# A helical minibinder against a bacterial ferritin/DPS protein

The surface this binder covers, on a bacterial ferritin/DPS domain-containing protein, is built from two helical stretches and their adjoining loops. Leucine, valine, phenylalanine and tyrosine form a hydrophobic center, with basic side chains at one end and a histidine and an aspartate on a loop at the other. All structures and binding effects described here are computed, and none has been measured.

Target sequence: MSQSDDNQILYPVRIDIPPEIRLYVVQLLNQTLACTVDLRSQVKQACWNVKGHDLVLLHALFATMATELDAHIDLVAERLVVLGGVARGTVRTAATHSRLPEYPGAIMDGDAHVRALTECFASYATALRADIAHATEVEDAGSAALYTDISRGVDKRLGFLEAYLHHDGVSTEPARHDGSQAARHDGRRAE

Starting binder sequence: MTEEQQREWEEYRERVRQAKRNYDAAYRAYLEFGDLERFERASRRLFEAFDELDRFHDEAYAQ

This is the structural model for those sequences.
Amino acid sequence: MSQSDDNQILYPVRIDIPPEIRLYVVQLLNQTLACTVDLRSQVKQACWNVKGHDLVLLHALFATMATELDAHIDLVAERLVVLGGVARGTVRTAATHSRLPEYPGAIMDGDAHVRALTECFASYATALRADIAHATEVEDAGSAALYTDISRGVDKRLGFLEAYLHHDGVSTEPARHDGSQAARHDGRRAE
Amino acid sequence: MTEEQQREWEEYRERVRQAKRNYDAAYRAYLEFGDLERFERASRRLFEAFDELDRFHDEAYAQ
């Protein structure tokens, strides 16, 4: 099948990272690129289809998130090229290689859109943290810094999405010393 | 983020949650009683809460 020979192409570059390391990191970055293209498309679909009384707010938030993901796509692709790799950012490549959950069909409720994006962003954020560790292990500081920057922006948007969703139940679990979870879950009931 | 910044981050997120609760309540009141002014104020407050959260995050990483 099309296991593209392009995945094995590594152009000569002057960066002082060994070729075997550069090839490894190029593979990480291309996996990230596929997921980022997929995630951006899911945000746009939510943006187009959101309805209800909070349409104006959610449309603005989703549009901003899509713009940020476009910038992340460019940053990842540019790092790939700097390392001598080939950036693979077509829709068909993303569809084949993305590991993100698929966007649910036929949802109209604003909360349901936010829940779907929250799940997808959480999966993406987990992968980014793993890739920070991978780039760090092979001493590619430039790629580790890139992943860290993207991870911070993604965690920001996860925090926004989660704050939006917790308007009904109001969490009651502040940090307690009994193994309670981190405050990501803001299901704390006020009382 | 530092521990202090994490505490502030959660405070800004709580402001968003409160603004969202008020926004939803104001929308229901608008549908039932026609109080558009309350709904418009709640809408502006919600946008402001998101904007404050956004600026805090950006400033926390501008160092």

The binder lays two helices across this surface. The first runs from Trp9, against target Lys156 and Phe160, to Tyr27, against target His53. The second returns over the hydrophobic center and ends beside target Arg152, Lys156 and Arg157. Each variant is made from, and compared with, the best design so far, called the incumbent.

## Variant 1: F50V

Binder Phe50, on the second helix, nestles among target Leu57, Phe160 and Tyr164. Valine here is expected to leave affinity about the same, so the starting design remains the incumbent.

The smaller side chain reaches only target Phe160, and the binder shifts. Its Val16 now meets Phe160, while its Trp9 and Asp54 lose that ring, and the aspartate also loses its salt bridge to target Lys156. The repacking may compensate for the missing bulk.

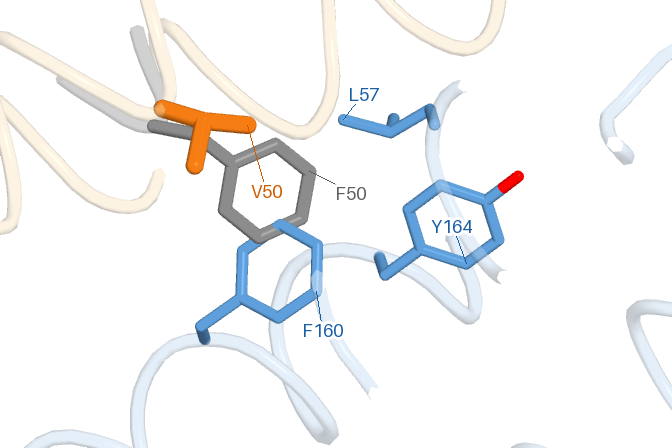
F50V, with the old side chain in gray, the new one in orange, and target Leu57, Phe160 and Tyr164 in blue. Only one of the repeated predictions is pictured each time, with dashes for its possible hydrogen bonds; only those that persist from model to model count as bonds in the text.

## Variant 2: R13K

On the first helix, binder Arg13 lies over target Gly159 and Ala163, hydrogen-bonds to the Gly159 backbone and forms a salt bridge with target Glu162. The change to lysine is expected to enhance affinity, and it is carried forward.

Lys13 keeps the packing but neither polar interaction, so the contacts do not explain the gain. Possibly a slimmer side chain fits this flat part of the target helix more easily.

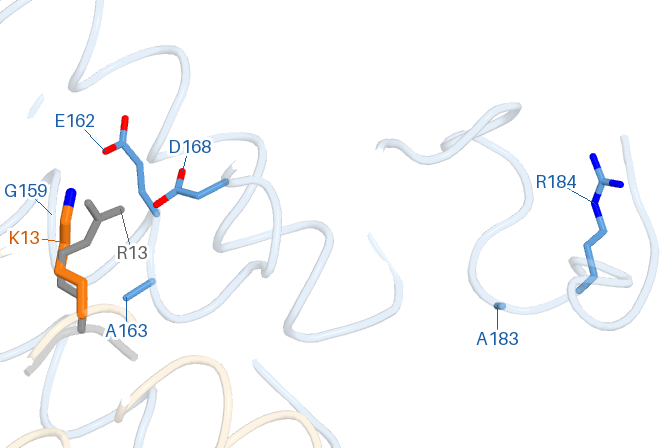
R13K, with target residues including Gly159, Glu162 and Ala163.

## Variant 3: Y27M

Binder Tyr27, late in the first helix, rests against target His53. Methionine is expected to reduce affinity sharply, and the tyrosine stays.

The variant has no reliably predicted pose, so its contacts cannot be read. A flexible, nonpolar chain may be a poor partner for the histidine, offering neither a flat surface nor a good hydrogen-bonding group.

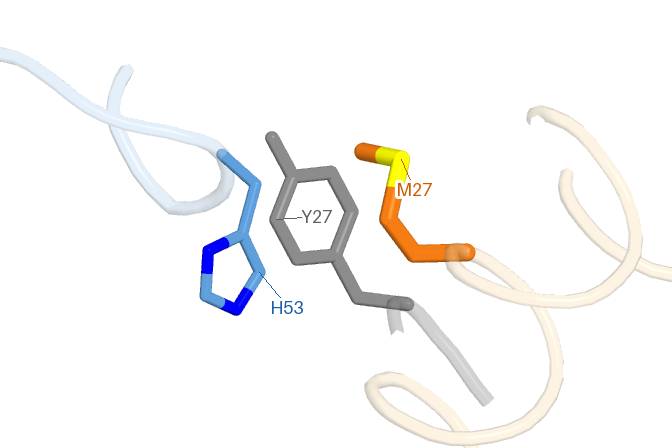
Y27M beside target His53.

## Variant 4: D54L

Binder Asp54, on the second helix, forms salt bridges with target Lys156 and Arg157 and touches target Phe160. With leucine in its place, a large reduction in affinity is expected, and the incumbent stands.

The binder can no longer be placed with confidence. Leucine has a similar branched shape but no charge, which suggests that pairing with the basic patch matters more here than hydrophobic contact.

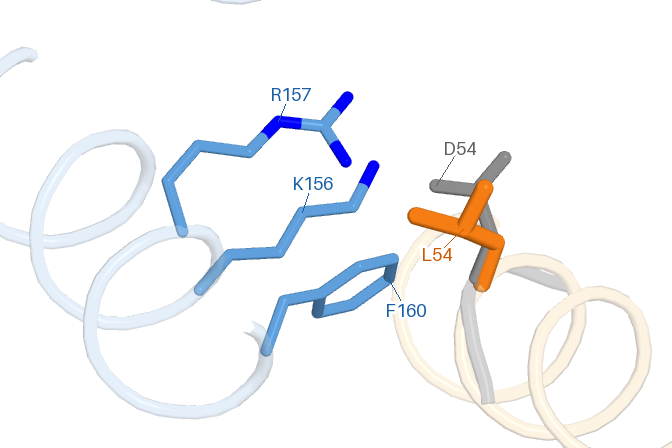
D54L laid onto the earlier design's pose, with target Lys156, Arg157 and Phe160.

## Variant 5: E14W

Binder Glu14 sits on the first helix and makes no persistent contact with the target. Predicted affinity is essentially unchanged by tryptophan, which is not adopted.

In a shifted pose, Trp14 reaches target Glu173 and binder Asp54 adds packing against target Lys156, while binder Arg17 leaves target His166. These gains and losses may simply cancel.

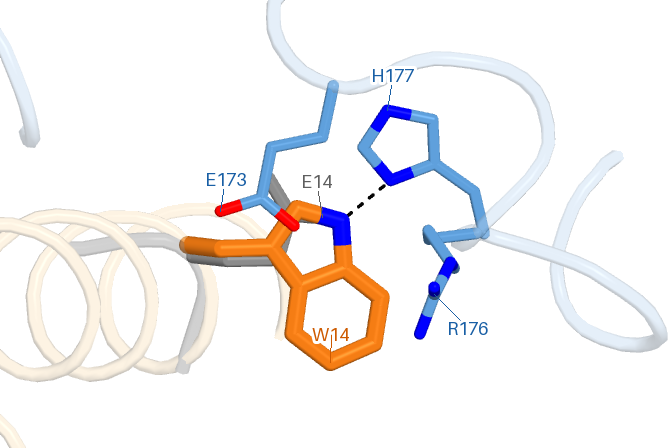
E14W, with the old binder laid onto the new pose near target Glu173, Arg176 and His177.

## Variant 6: E14P and D58G

Proline replaces binder Glu14, which has no steady partner, and glycine replaces binder Asp58, which pairs with target Lys156 from the second helix. Together they are expected to reduce affinity greatly, and neither is kept.

No dependable pose emerges. Proline interrupts a helix's backbone hydrogen bonds, while glycine loosens a helix and here removes a salt bridge. Either or both could be responsible.

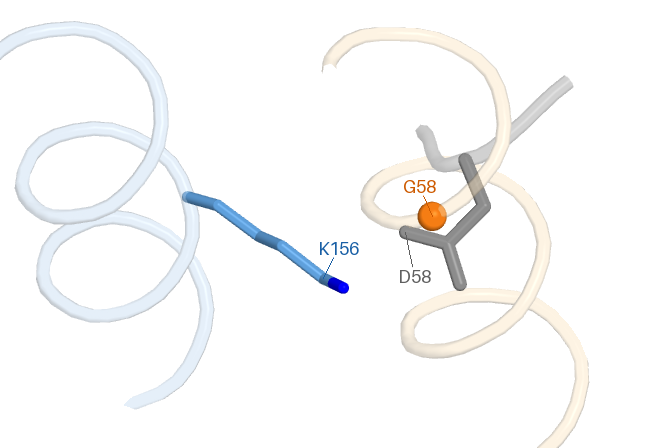
D58G near target Lys156, with the variant laid onto the earlier design's pose.

## Variant 7: E14M

Binder Glu14, still clear of the target in the incumbent, now becomes methionine. The substitution is expected to make little difference to affinity, so glutamate remains.

Met14 finds no lasting contact either. The position seems to lie outside the working interface, tolerating quite different side chains that are compatible with a helix.

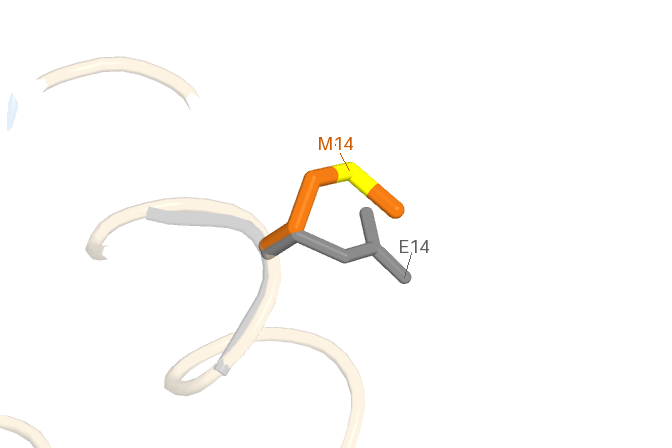
E14M, with the old binder laid onto the new pose and no target residue close enough to draw.

## Variant 8: H57Q

Near the end of the second helix, binder His57 leans on target Arg152 and Lys156. Glutamine is expected to reduce affinity substantially and is set aside.

The prediction gives no trustworthy arrangement of the complex. Glutamine can mimic some of histidine's hydrogen bonding, so the loss may reflect how the rigid, nitrogen-containing ring fits against these long side chains.

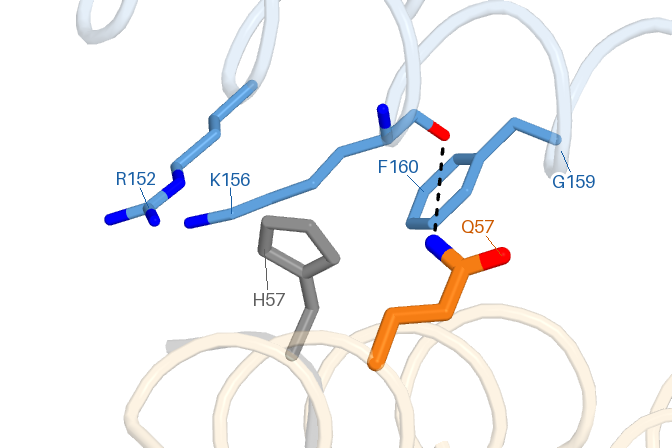
H57Q among target Arg152, Lys156, Gly159 and Phe160.

## Variant 9: K20Y

Binder Lys20, on the first helix, makes a salt bridge with the target's Asp54 and lies along target Tyr164. A steep reduction in affinity is expected from tyrosine, and lysine is retained.

Where this variant would sit is uncertain. The likely trouble is that a bulky neutral ring replaces a positive charge facing an acidic part of the target.

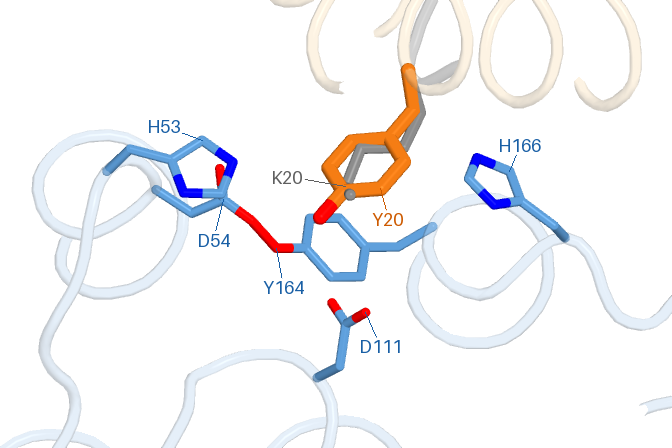
K20Y laid onto the earlier design's pose, with target His53, Asp54, Asp111, Tyr164 and His166.

## Variant 10: D58Q

Binder Asp58, a salt-bridge partner of target Lys156, is this time changed alone. Glutamine is expected to reduce affinity severely, leaving the incumbent in place.

Again there is no convincing pose. Because glutamine is polar and comfortable in a helix, the missing charge is the likeliest cause, and the same loss could have contributed in variant 6.

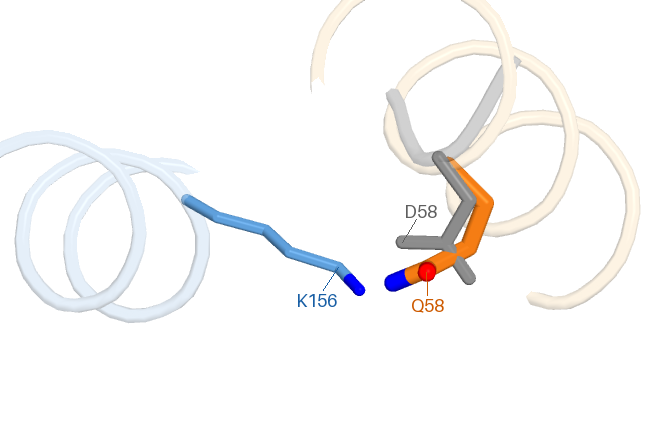
D58Q laid onto the earlier design's pose, beside target Lys156.

## Variant 11: W9Y and F47M

Binder Trp9, on the first helix, touches target Lys156 and Phe160, and binder Phe47, on the second, covers target Val56 and Leu57. Replacing them with tyrosine and methionine is expected to reduce affinity, so both original residues stay.

The pose is too uncertain to assign new contacts. Each substitution trims aromatic surface and may loosen the packing, but their effects cannot be separated.

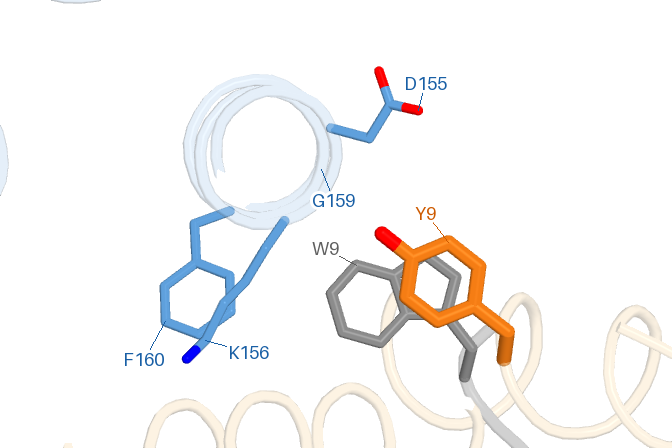
W9Y with target Asp155, Lys156, Gly159 and Phe160.

## Variant 12: Y23D

Binder Tyr23, on the first helix, sits against target His53 and hydrogen-bonds to its backbone. Aspartate is expected to enhance affinity greatly, and it joins R13K in the new incumbent.

Asp23 lies close to the target's Asp54, a pairing of like charges that should be unfavorable, so its own contacts do not account for the result. Elsewhere, binder Lys20 gains a hydrogen bond to target Tyr164. Perhaps the aspartate helps orient that lysine, a helical turn away, or removing the ring lets this region settle.

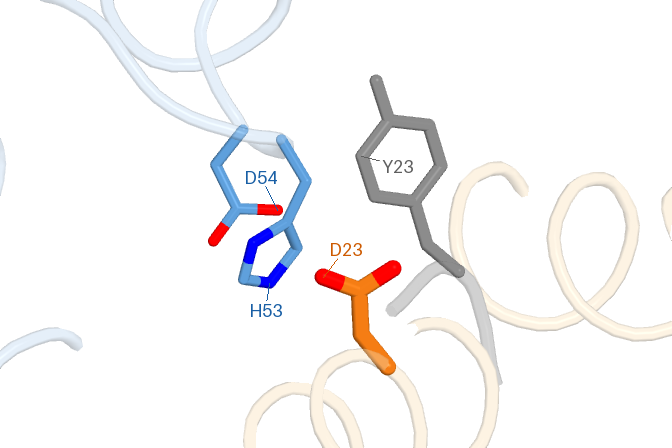
Y23D next to target His53 and Asp54.

## Variant 13: D54R

In the incumbent, binder Asp54 bridges target Lys156 and Arg157 and packs against Lys156 and Phe160. Reversing its charge with arginine is expected to reduce affinity drastically, and aspartate is kept.

No reliable complex is predicted, plausibly because arginine repels the basic patch. Since neutral leucine also fares badly, the position appears to need the negative charge itself.

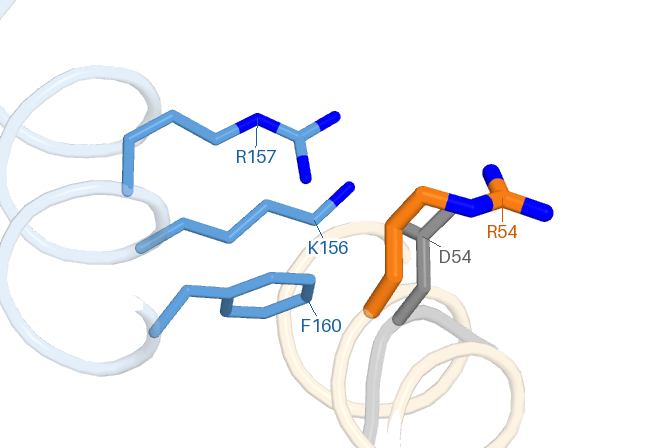
D54R laid onto the earlier design's pose, with target Lys156, Arg157 and Phe160.

## Variant 14: Y27N and H57W

These substitutions fall at opposite ends of the interface, where binder Tyr27 touches target His53 and binder His57 now touches only target Lys156. The pair is expected to enhance affinity, and both pass into the incumbent.

Asn27 stays against His53 and adds a hydrogen bond to it, something methionine is poorly equipped to do. Trp57 spreads across target Arg152, Asp155 and Lys156. Both changes look useful, but neither is tested alone, so the credit cannot be assigned.

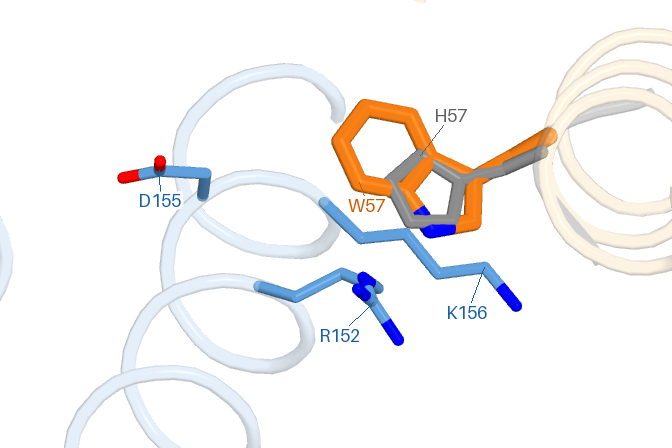
H57W with target Arg152, Asp155 and Lys156.

## Variant 15: W57F

Binder Trp57, spanning target Arg152, Asp155 and Lys156, becomes phenylalanine. This is expected to reduce affinity by a wide margin, so tryptophan stays.

The pose shifts, taking Phe57 to target Gly159, Phe160 and Ala163, while binder Phe39 loses target His53 at the far end. Aromatic character alone seems insufficient. Histidine and tryptophan share a ring NH that phenylalanine and glutamine lack, which may suit this charged site, although no hydrogen bond from it is seen.

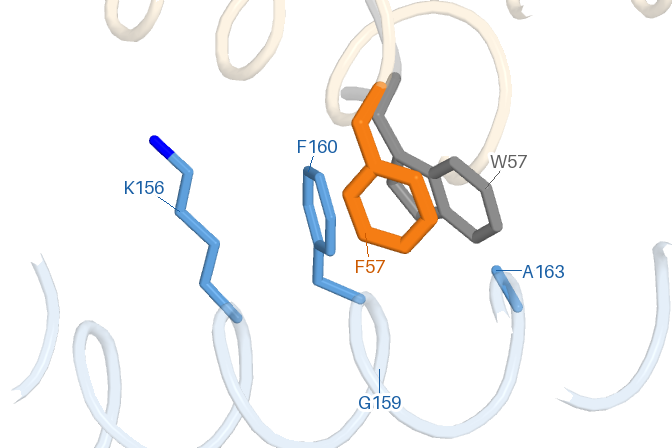
W57F, with the old binder laid onto the new pose beside target Lys156, Gly159, Phe160 and Ala163.

## The final design

The best design is variant 14, which carries R13K, Y23D, Y27N and H57W. Together these are expected to enhance affinity greatly over the start, and the interface is predicted with confidence.

Final binder sequence: MTEEQQREWEEYKERVRQAKRNDDAANRAYLEFGDLERFERASRRLFEAFDELDRFWDEAYAQ

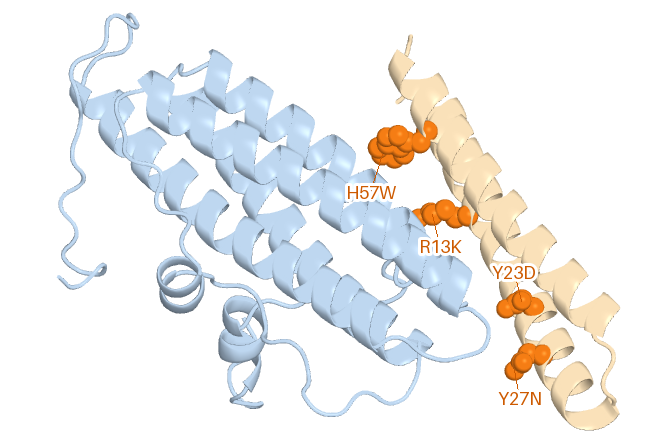
The whole final complex, with the target in pale blue, the binder in pale orange and the side chains that differ from the start as orange spheres.

## What this target wants from a binder

The predictions favor complementary charge at both ends of the site. Binder Asp54 and Asp58 meet target Lys156, with the former also reaching Arg157, while binder Lys20 pairs with target Asp54 and Asp111 and hydrogen-bonds to Tyr164.

Between them, binder Trp9, Leu46, Phe47, Phe50 and Leu53 cover the hydrophobic center around target Leu57 and Phe160, although position 50 tolerates valine. Over target Gly159 and Ala163, lysine is favored above arginine at binder position 13.

Around target His53, the favored design uses short polar side chains, with binder Asp23, Asp24 and Asn27 all hydrogen-bonding to it in the final model. Beside target Arg152 it places Trp57, whose predicted benefit is known only together with Asn27.

The predictions argue against neutralizing binder positions 20, 54 or 58, reversing the charge at 54, or placing methionine at 27 or glutamine or phenylalanine at 57. They also disfavor W9Y combined with F47M, and E14P combined with D58G. A large hydrophobic side chain at position 14 offers no expected gain.